Mutating an antibody Fv against an archaeal RelE/ParE family toxin

The target was an archaeal type II toxin-antitoxin system toxin of the RelE/ParE family, or possibly one domain of it: MVIVEFDSIFEKKITRIKDSSLKDKLKKQIKKIVDNPKIGKPMKHERKNTREIYIRPFRLSYAFIELEDVLVFLDFYHKDKQ

The starting Fv, numbered sequentially along each chain, was: VH: QVQLQQSGADLVRPGASVKLSCTASGFTVSRYAMHWVKQRPEQGLEWIGRILTRKGDIKYAPKFQDKATLTADTSSNTAYLQLSSLTSEDTAVYYCGRGLLFDSWGQGTTLTVSS VL: DIVMTQSQKLMSTSVGDRVSITCKASQIVGNVVAWYQQKPGQSPKPLIYLASRRHTGVPDRFTGSGSGTDFTLTINNVQSDDLADYFCLQQYSLPYTFGAGTKLELK

A model of the two together, with the target as the first chain:
């Protein structure tokens, strides 16, 4: 069972979400990532060892530290503000 | 606001045991791995171990496996570090930290082991 | 155990300078490296995690870089408030291990 941790930037952003449909989509995607941490698109260069998944028009950024079985949710951002 | 409040300085004799505390506010200790770190001036920072209370999962650095015992009490929202068979080598400042990110640290507890 | 080597124990600098503090791992650590600042009598303050991500509240003049075995904390436009000890930490393999630290002081 993976350990889940949250970056403070991520926590602040998700508490500001008022759209209940978006909250539900985010919760479902987090659950899918917890069940299968490698489903997100792996990132390159300076963001190496992080992954992203789309929740259009947003992206959910996370890291999976496989040796510790830890997921760290890093950011939730609009694709135009990458 | 996330805070970690550690127990006060302690002076103990060799051979005794001590239990250091780290009380969390602004989050629940069961939701994060709670880590402990030892600091001595000449030896620097050493990771002791971490406890994830919800899973009953405890990991120790090998050099602390027979020295340290990590526990937590979810009802008091407190993590504990017990050190046994104290020697002068255990004289140090001990910190608790939250999660893999160590995004919050306690203020430290000074332990002095002296005859 | 993975040894994290900070080859410079002491670095002298001036306000406004750019300083690079290095940390070398004894084996590949897959960018699971963090950096901490510590001032006398205080607990460590988190600066960087995952080699290059700044913690909330950390000024932009602090940047982390590197991967594999070679990691760098760069401080641009050094301020007097940046005079402290700096430690790297690898969290790739148990036990987690810290570098011995680099002290940054004014010339």
């Amino acid at each position: 069972m993976v350990i889940v941790e949250f970056d403070s930037i991520f926590e602040k952003k998700i508490t500001r979400i008022k759209d209940s449909s978006l909250k539900d989509k985010l919760k479902k995607q987090i659950k899918k990532i917890v069940d299968n941490p490698k489903i997100g698109k792996p990132m390159k260069h300076e963001r190496k060892n992080t992954r992203e998944i789309y929740i259009r028009p947003f992206r959910l950024s996370y890291a999976f530290i496989e040796l510790e079985d830890v997921l760290v949710f890093l950011d939730f951002y609009h694709k135009d503000k990458q | 606001q996330v805070q970690l409040q550690q127990s006060g300085a302690d002076l103990v004799r060799p051979g005794a045991s001590v239990k250091l505390s780290c009380t969390a506010s602004g989050f629940t200790v069961s939701r994060y791995a709670m880590h402990w770190v030892k600091q001595r001036p000449e030896q620097g920072l050493e990771w002791i171990g971490r406890i994830l209370t919800r899973k009953g999962d405890i990991k120790y650095a090998p050099k602390f496996q027979d020295k340290a015992t990590l526990t937590a009490d979810t009802s008091s929202n407190t993590a504990y570090l017990q050190l046994s068979s104290l020697t002068s080598e255990d004289t140090a400042v001990y910190y608790c930290g939250r999660g893999l990110l160590f995004d919050s640290w306690g203020q430290g507890t000074t332990l002095t082991v002296s005859s | 155990d993975i040894v994290m080597t900070q080859s410079q124990k002491l670095m002298s600098t001036s306000v406004g300078d750019r300083v690079s503090i290095t940390c070398k791992a004894s084996q590949i650590v897959g960018n699971v490296v963090a950096w901490y600042q510590q001032k006398p009598g205080q607990s460590p303050k988190p600066l960087i995690y995952l080699a290059s991500r700044r913690h909330t509240g950390v000024p932009d003049r602090f940047t982390g870089s590197g991967s594999g075995t070679d990691f760098t904390l760069t401080i641009n436009n050094v301020q007097s408030d940046d005079l402290a000890d700096y430690f790297c930490l690898q969290q790739y393999s148990l036990p987690y291990t810290f570098g011995a630290g680099t002290k940054l002081e004014l010339k």

All structures and binding effects here were predicted by evaluating modelled interfaces, and none was measured.

The first candidate combined light Q91E and Y92N in CDR-L3. Gln91 had only grazed the target's Ile65 and Glu68, while Tyr92 lay against its Leu67. With both mutations introduced, predicted binding held about steady, and the starting design remained the parent sequence. Glu91 found no stable partner and Asn92 merely brushed Leu67, so the tyrosine's packing was probably dispensable.

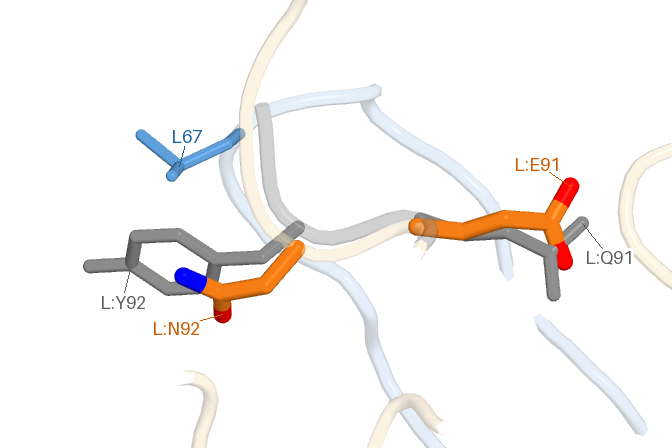
Light Y92N and Q91E near target Leu67, with old side chains gray, new ones orange and target residues blue. Only one of the repeated predictions is pictured each time, with dashes for its possible hydrogen bonds; the text goes by what most predictions agree on, which may be fewer bonds.

The next candidate paired heavy L100T with light L94Y. Leu100, in CDR-H3, had packed against target Ile65 and Val70 and hydrogen-bonded through its backbone to Glu5; Leu94, in CDR-L3, had rested on Glu68. The variant was predicted to bind more avidly and became the parent sequence. Thr100 kept the backbone bond, added a side-chain bond to Glu5, and packed on Ile65 and Glu68. Tyr94 covered Leu67 and Glu68 and hydrogen-bonded to the latter. Offering hydroxyls to these carboxylates plausibly helped, although neither mutation could be credited alone.

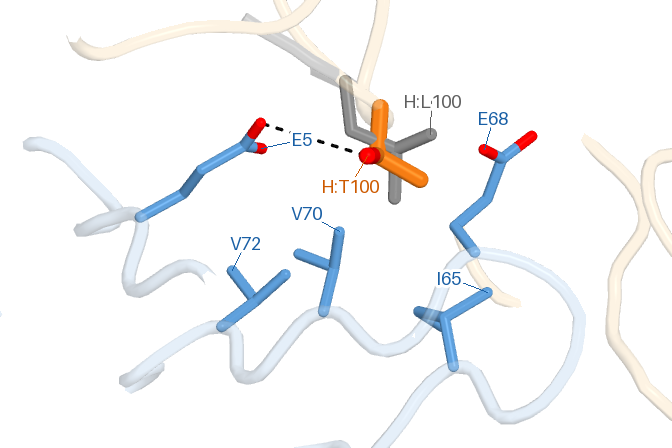
Heavy L100T with target Glu5, Ile65, Glu68 and Val70.

Heavy Y32L and K55L came next. Tyr32, in CDR-H1, had leaned on target Glu5, and Lys55, in CDR-H2, had touched Ile3 and formed a salt bridge with Asp69. Together the mutations weakened predicted binding and were dropped. Leu32 still met Glu5 and Leu55 packed on Met1 and Ile3, but the salt bridge was gone. Losing polar groups beside acidic residues may have been the cost, at either position or both.

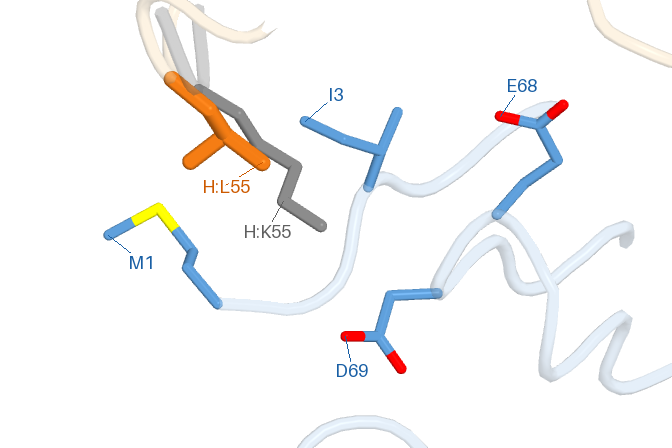
Heavy K55L with target Met1, Ile3, Glu68 and Asp69.

Light R53Y replaced a CDR-L2 arginine that packed against target Leu74. Of the two, the parent sequence was the better predicted binder, and it stayed. Tyr53 preserved the Leu74 contact and even added a hydrogen bond to the target's Arg47, so the contacts did not explain the decline.

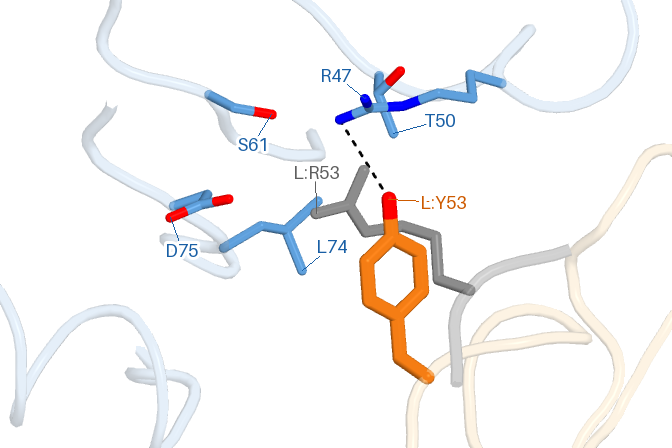
Light R53Y with target Arg47, Thr50 and Leu74.

Light R53N put a shorter, neutral side chain in place of that same arginine on Leu74. With it, modelled binding tightened, and the candidate became the parent sequence. Asn53 left Leu74, packed on target Arg47 and hydrogen-bonded to the backbone of Lys48. Light Arg54 gained a salt bridge to Glu46, while heavy Lys55 traded its Asp69 bridge for a bond to the Glu68 backbone. A compact amide probably let CDR-L2 settle against this largely basic loop.

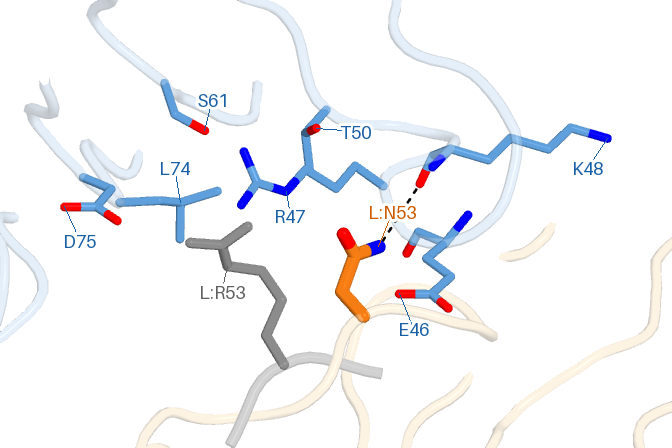
Light R53N with target Glu46, Arg47, Lys48 and Leu74.

Heavy A33F enlarged a CDR-H1 residue whose only contact was a backbone hydrogen bond to target Glu5. The variant was expected to bind about as avidly as the parent sequence, so alanine stayed. Phe33 retained the bond and packed against Ile3, Glu68 and Val70. Heavy Tyr32 and Arg98 picked up Glu11, but heavy Lys55 and Thr100 lost their contacts with Glu68, and the gains and losses may have cancelled.

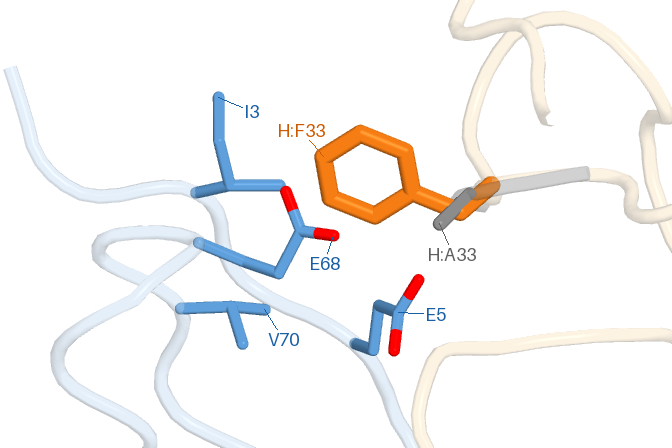
Heavy A33F with target Ile3, Glu5, Glu68 and Val70.

Another candidate carried heavy T100H and light Y94L. Thr100 had hydrogen-bonded to target Glu5 and packed on Ile65 and Glu68, while Tyr94 had covered Leu67 and bonded to Glu68. The pair weakened predicted binding severely and was discarded. His100 packed on Glu5, Glu68 and Val70 but kept only the backbone bond, and Leu94 made no lasting contact. Both hydroxyl bonds to the glutamates had vanished, a likely cause, though the blame could not be divided.

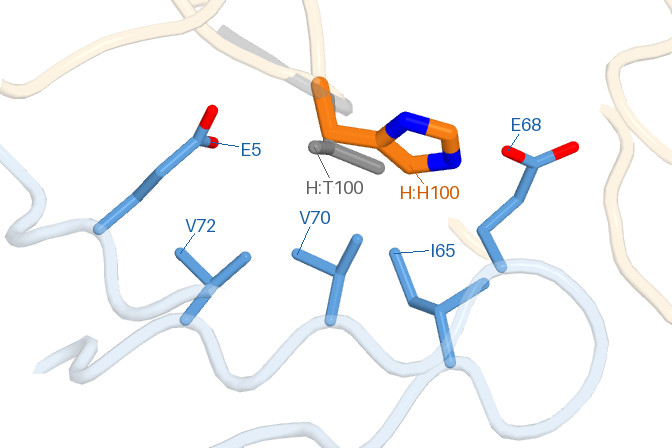
Heavy T100H with target Glu5, Ile65, Glu68 and Val70.

Heavy T100Y altered the threonine alone, with its bonds to Glu5 and its packing on Ile65 and Glu68. Between this variant and the parent sequence, the parent was by far the better predicted binder and was retained. Tyr100 kept the packing and the backbone bond but not the side-chain bond to Glu5, and neighbouring heavy Leu101 came off Ile65. The site apparently needed a hydroxyl close to the main chain, which leucine, histidine and tyrosine all lacked.

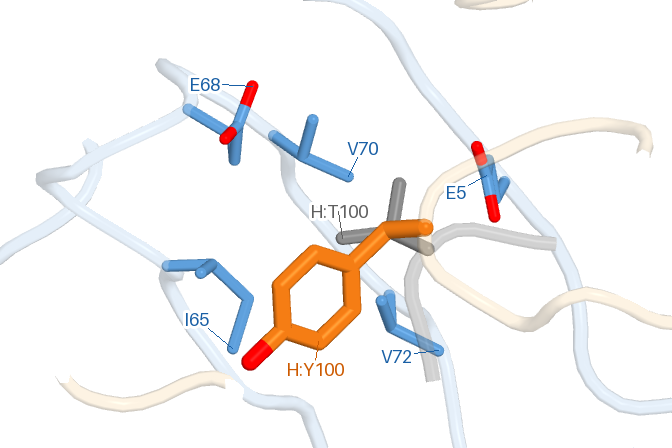
Heavy T100Y with target Glu5, Ile65 and Glu68.

Light N53L exchanged the asparagine that lay on target Arg47 and bonded to the Lys48 backbone. Once it was introduced, computed binding loosened, so asparagine stayed. Leu53 still packed on Arg47 but could not make the hydrogen bond, and the bridge from light Arg54 to Glu46 disappeared. Since leucine is similar in size, the amide itself seemed to matter.

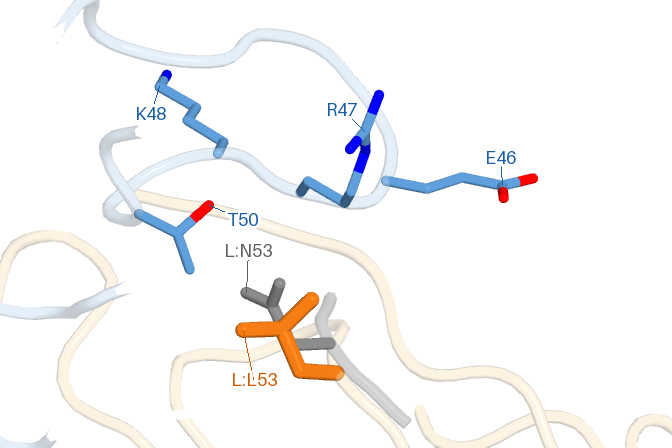
Light N53L with target Glu46, Arg47 and Lys48.

Light Q91V changed a glutamine that now only skimmed target Leu67. This candidate was predicted to bind much less avidly than the parent sequence and was set aside. Val91 scarcely reached Ile65, so its own contacts explained little. Heavy Leu101 lost Ile65 and light Leu50 lost Asn49, hinting at an indirect effect on the surrounding loops. Glutamate had been tolerated here alongside Y92N, so a longer polar side chain may have supported their shape.

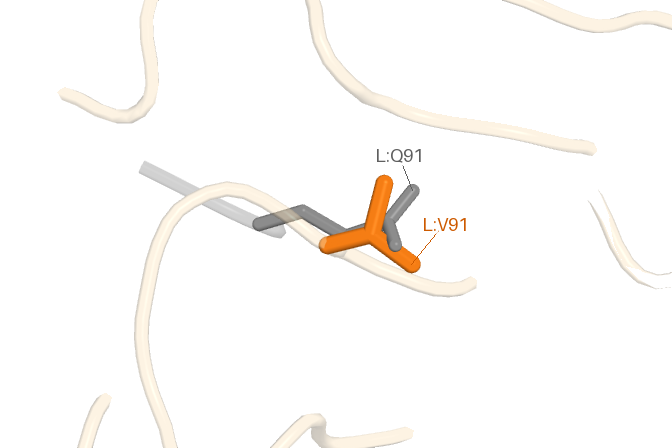
Close-up of light Q91V, with no target residue near enough to be drawn.

Light T56K lengthened a CDR-L2 residue that rested on target Ile9. The mutation left predicted binding essentially unchanged and was not carried forward. Lys56 packed on the same isoleucine and formed no salt bridge, suggesting that its charge had little to contribute.

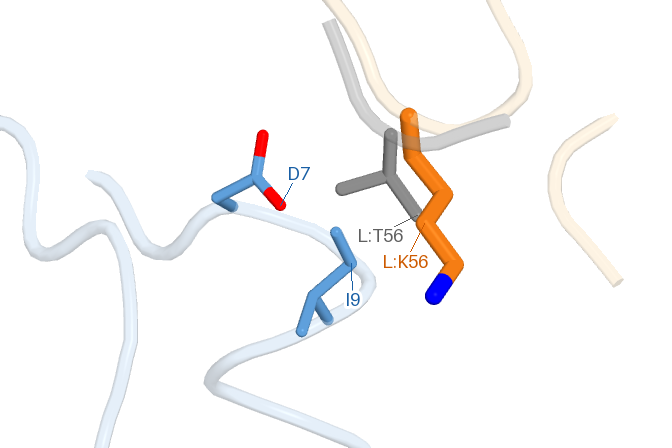
Light T56K with target Asp7 and Ile9.

Heavy A33R returned to the alanine whose backbone bonded to target Glu5. The comparison predicted the parent sequence to be the better binder, and it was kept. Arg33 formed a salt bridge and other contacts with Glu68, but the Glu5 bond was lost, as was heavy Lys55's bond to the Glu68 backbone. Phenylalanine had preserved the Glu5 bond at no net cost, so that bond may have been worth more than another charge on a glutamate already paired with heavy Arg50.

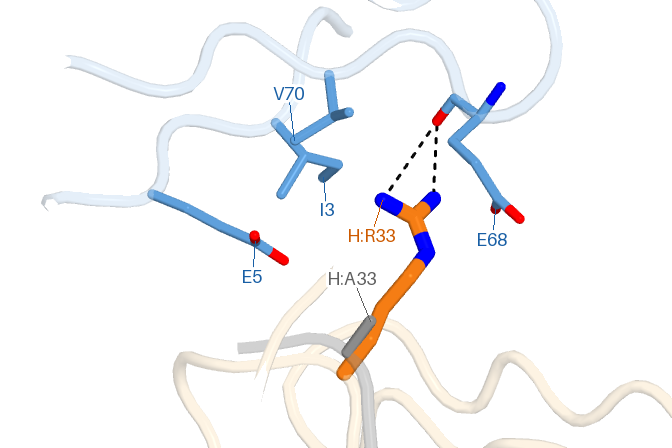
Heavy A33R with target Ile3, Glu5, Glu68 and Val70.

Light N31D placed a charge in CDR-L1, where the asparagine had made only glancing contact with target Lys48 and Asn49. Introducing it gave tighter predicted binding, and this candidate became the parent sequence. Asp31 formed a salt bridge with Lys48 while the other contacts held. The gain most likely came from complementing the loop's positive charge with almost no change in shape.

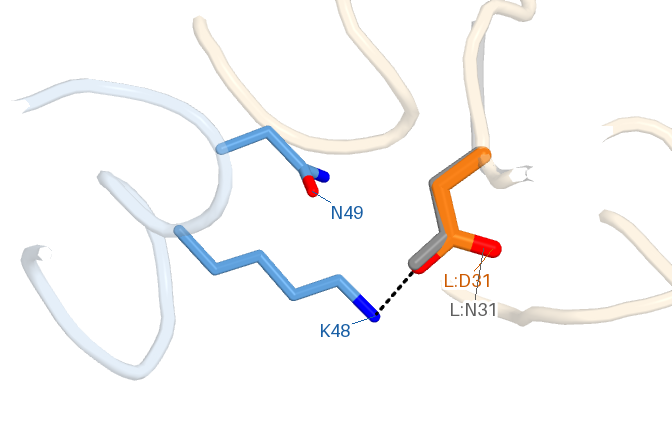
Light N31D with target Lys48 and Asn49.

Heavy R50N and light Y94I then changed two partners of target Glu68. Arg50, in CDR-H2, had formed a salt bridge with it, and Tyr94 had hydrogen-bonded to it while covering Leu67. The variant was expected to bind far less avidly than the parent sequence and was dropped. Neither new residue held any contact with the target. Heavy Lys59 bridged to Glu68 instead, but apparently could not make up for the combined loss.

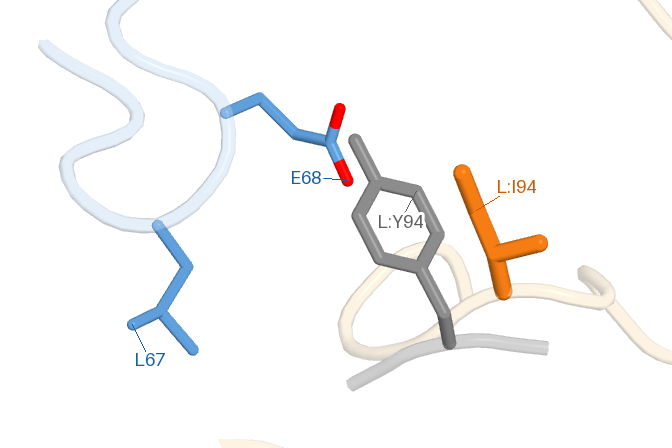
Light Y94I with target Leu67 and Glu68.

Light Y92W enlarged a tyrosine that by now hardly reached target Leu67. The mutation made no real difference to computed binding, and tyrosine stayed. Trp92 was just as marginal a contact, consistent with a position at the rim of the interface.

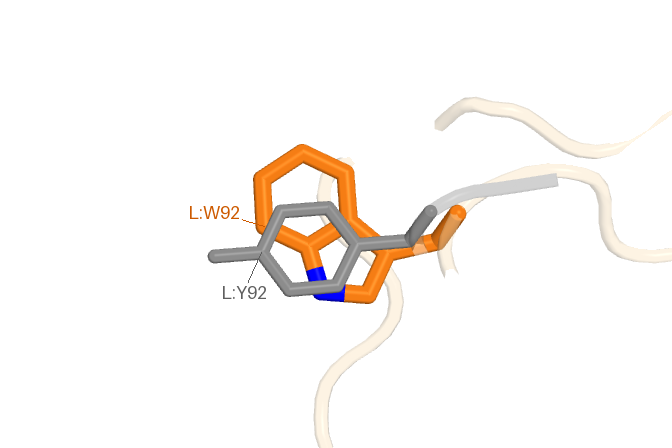
Close-up of light Y92W, with no target residue near enough to be drawn.

Heavy A33F was tried again, now alongside light Asp31, replacing the alanine with its backbone bond to target Glu5. Neither variant nor parent sequence emerged as the better predicted binder, so the parent stood. Phe33 again kept the bond and packed on Ile3, Glu68 and Val70, while heavy Thr100 shifted from Glu68 to Val70 and heavy Leu101 left Ile65. The ring seemed to redistribute packing without improving it.

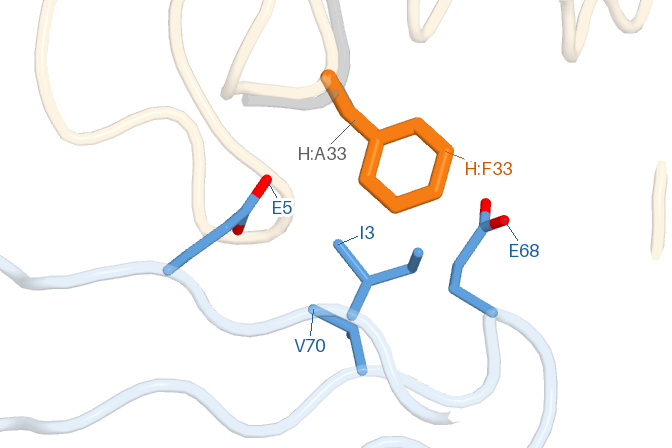
Heavy A33F with target Ile3, Glu5, Glu68 and Val70.

The best design carried heavy L100T and light N31D, R53N and L94Y. It was predicted to bind far better than the start, with a confidently modelled interface, and its sequence was: VH: QVQLQQSGADLVRPGASVKLSCTASGFTVSRYAMHWVKQRPEQGLEWIGRILTRKGDIKYAPKFQDKATLTADTSSNTAYLQLSSLTSEDTAVYYCGRGTLFDSWGQGTTLTVSS VL: DIVMTQSQKLMSTSVGDRVSITCKASQIVGDVVAWYQQKPGQSPKPLIYLASNRHTGVPDRFTGSGSGTDFTLTINNVQSDDLADYFCLQQYSYPYTFGAGTKLELK

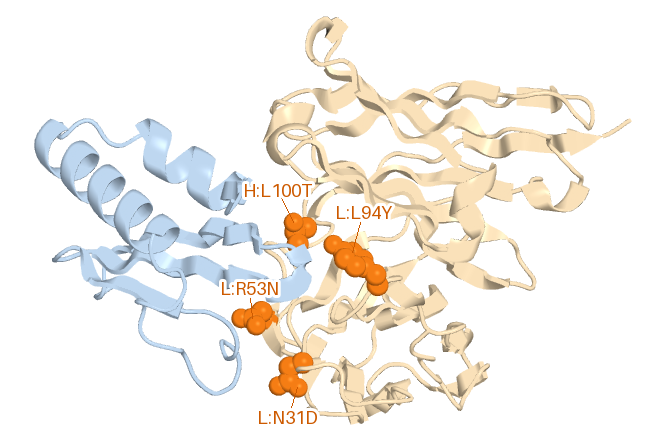
The whole final complex, with the target pale blue, the binder pale orange and side chains that differ from the start as orange spheres.

Overall, the predictions favored precise polar pairing around a modest hydrophobic patch. Target Glu5 was best served by a short hydroxyl side chain at heavy 100 and by the backbones of heavy 33 and 100. Glu68 was held by heavy Arg50 and light Tyr94 and Tyr96, although their separate contributions were never isolated. The target loop from His45 to Asn49 favored a small amide at light 53 and an acid at light 31, with light Ser52 bonding to its backbone and light Arg54 pairing with Glu46. Heavy Leu101 and light Tyr49 and Leu50 supplied the packing on Ile65, Val72 and Leu74.

The predictions argued against large rings at heavy 100, arginine at heavy 33, tyrosine or leucine at light 53, and valine at light 91, despite that position's slight contact. Candidates that stripped polar partners from the target's acidic residues also fared worse. Extra bulk at heavy 33 or light 92, or a positive charge at light 56, brought no predicted gain. What this surface favored was a hydrogen-bonding group or opposite charge of the right reach, placed without disturbing the bonds already there.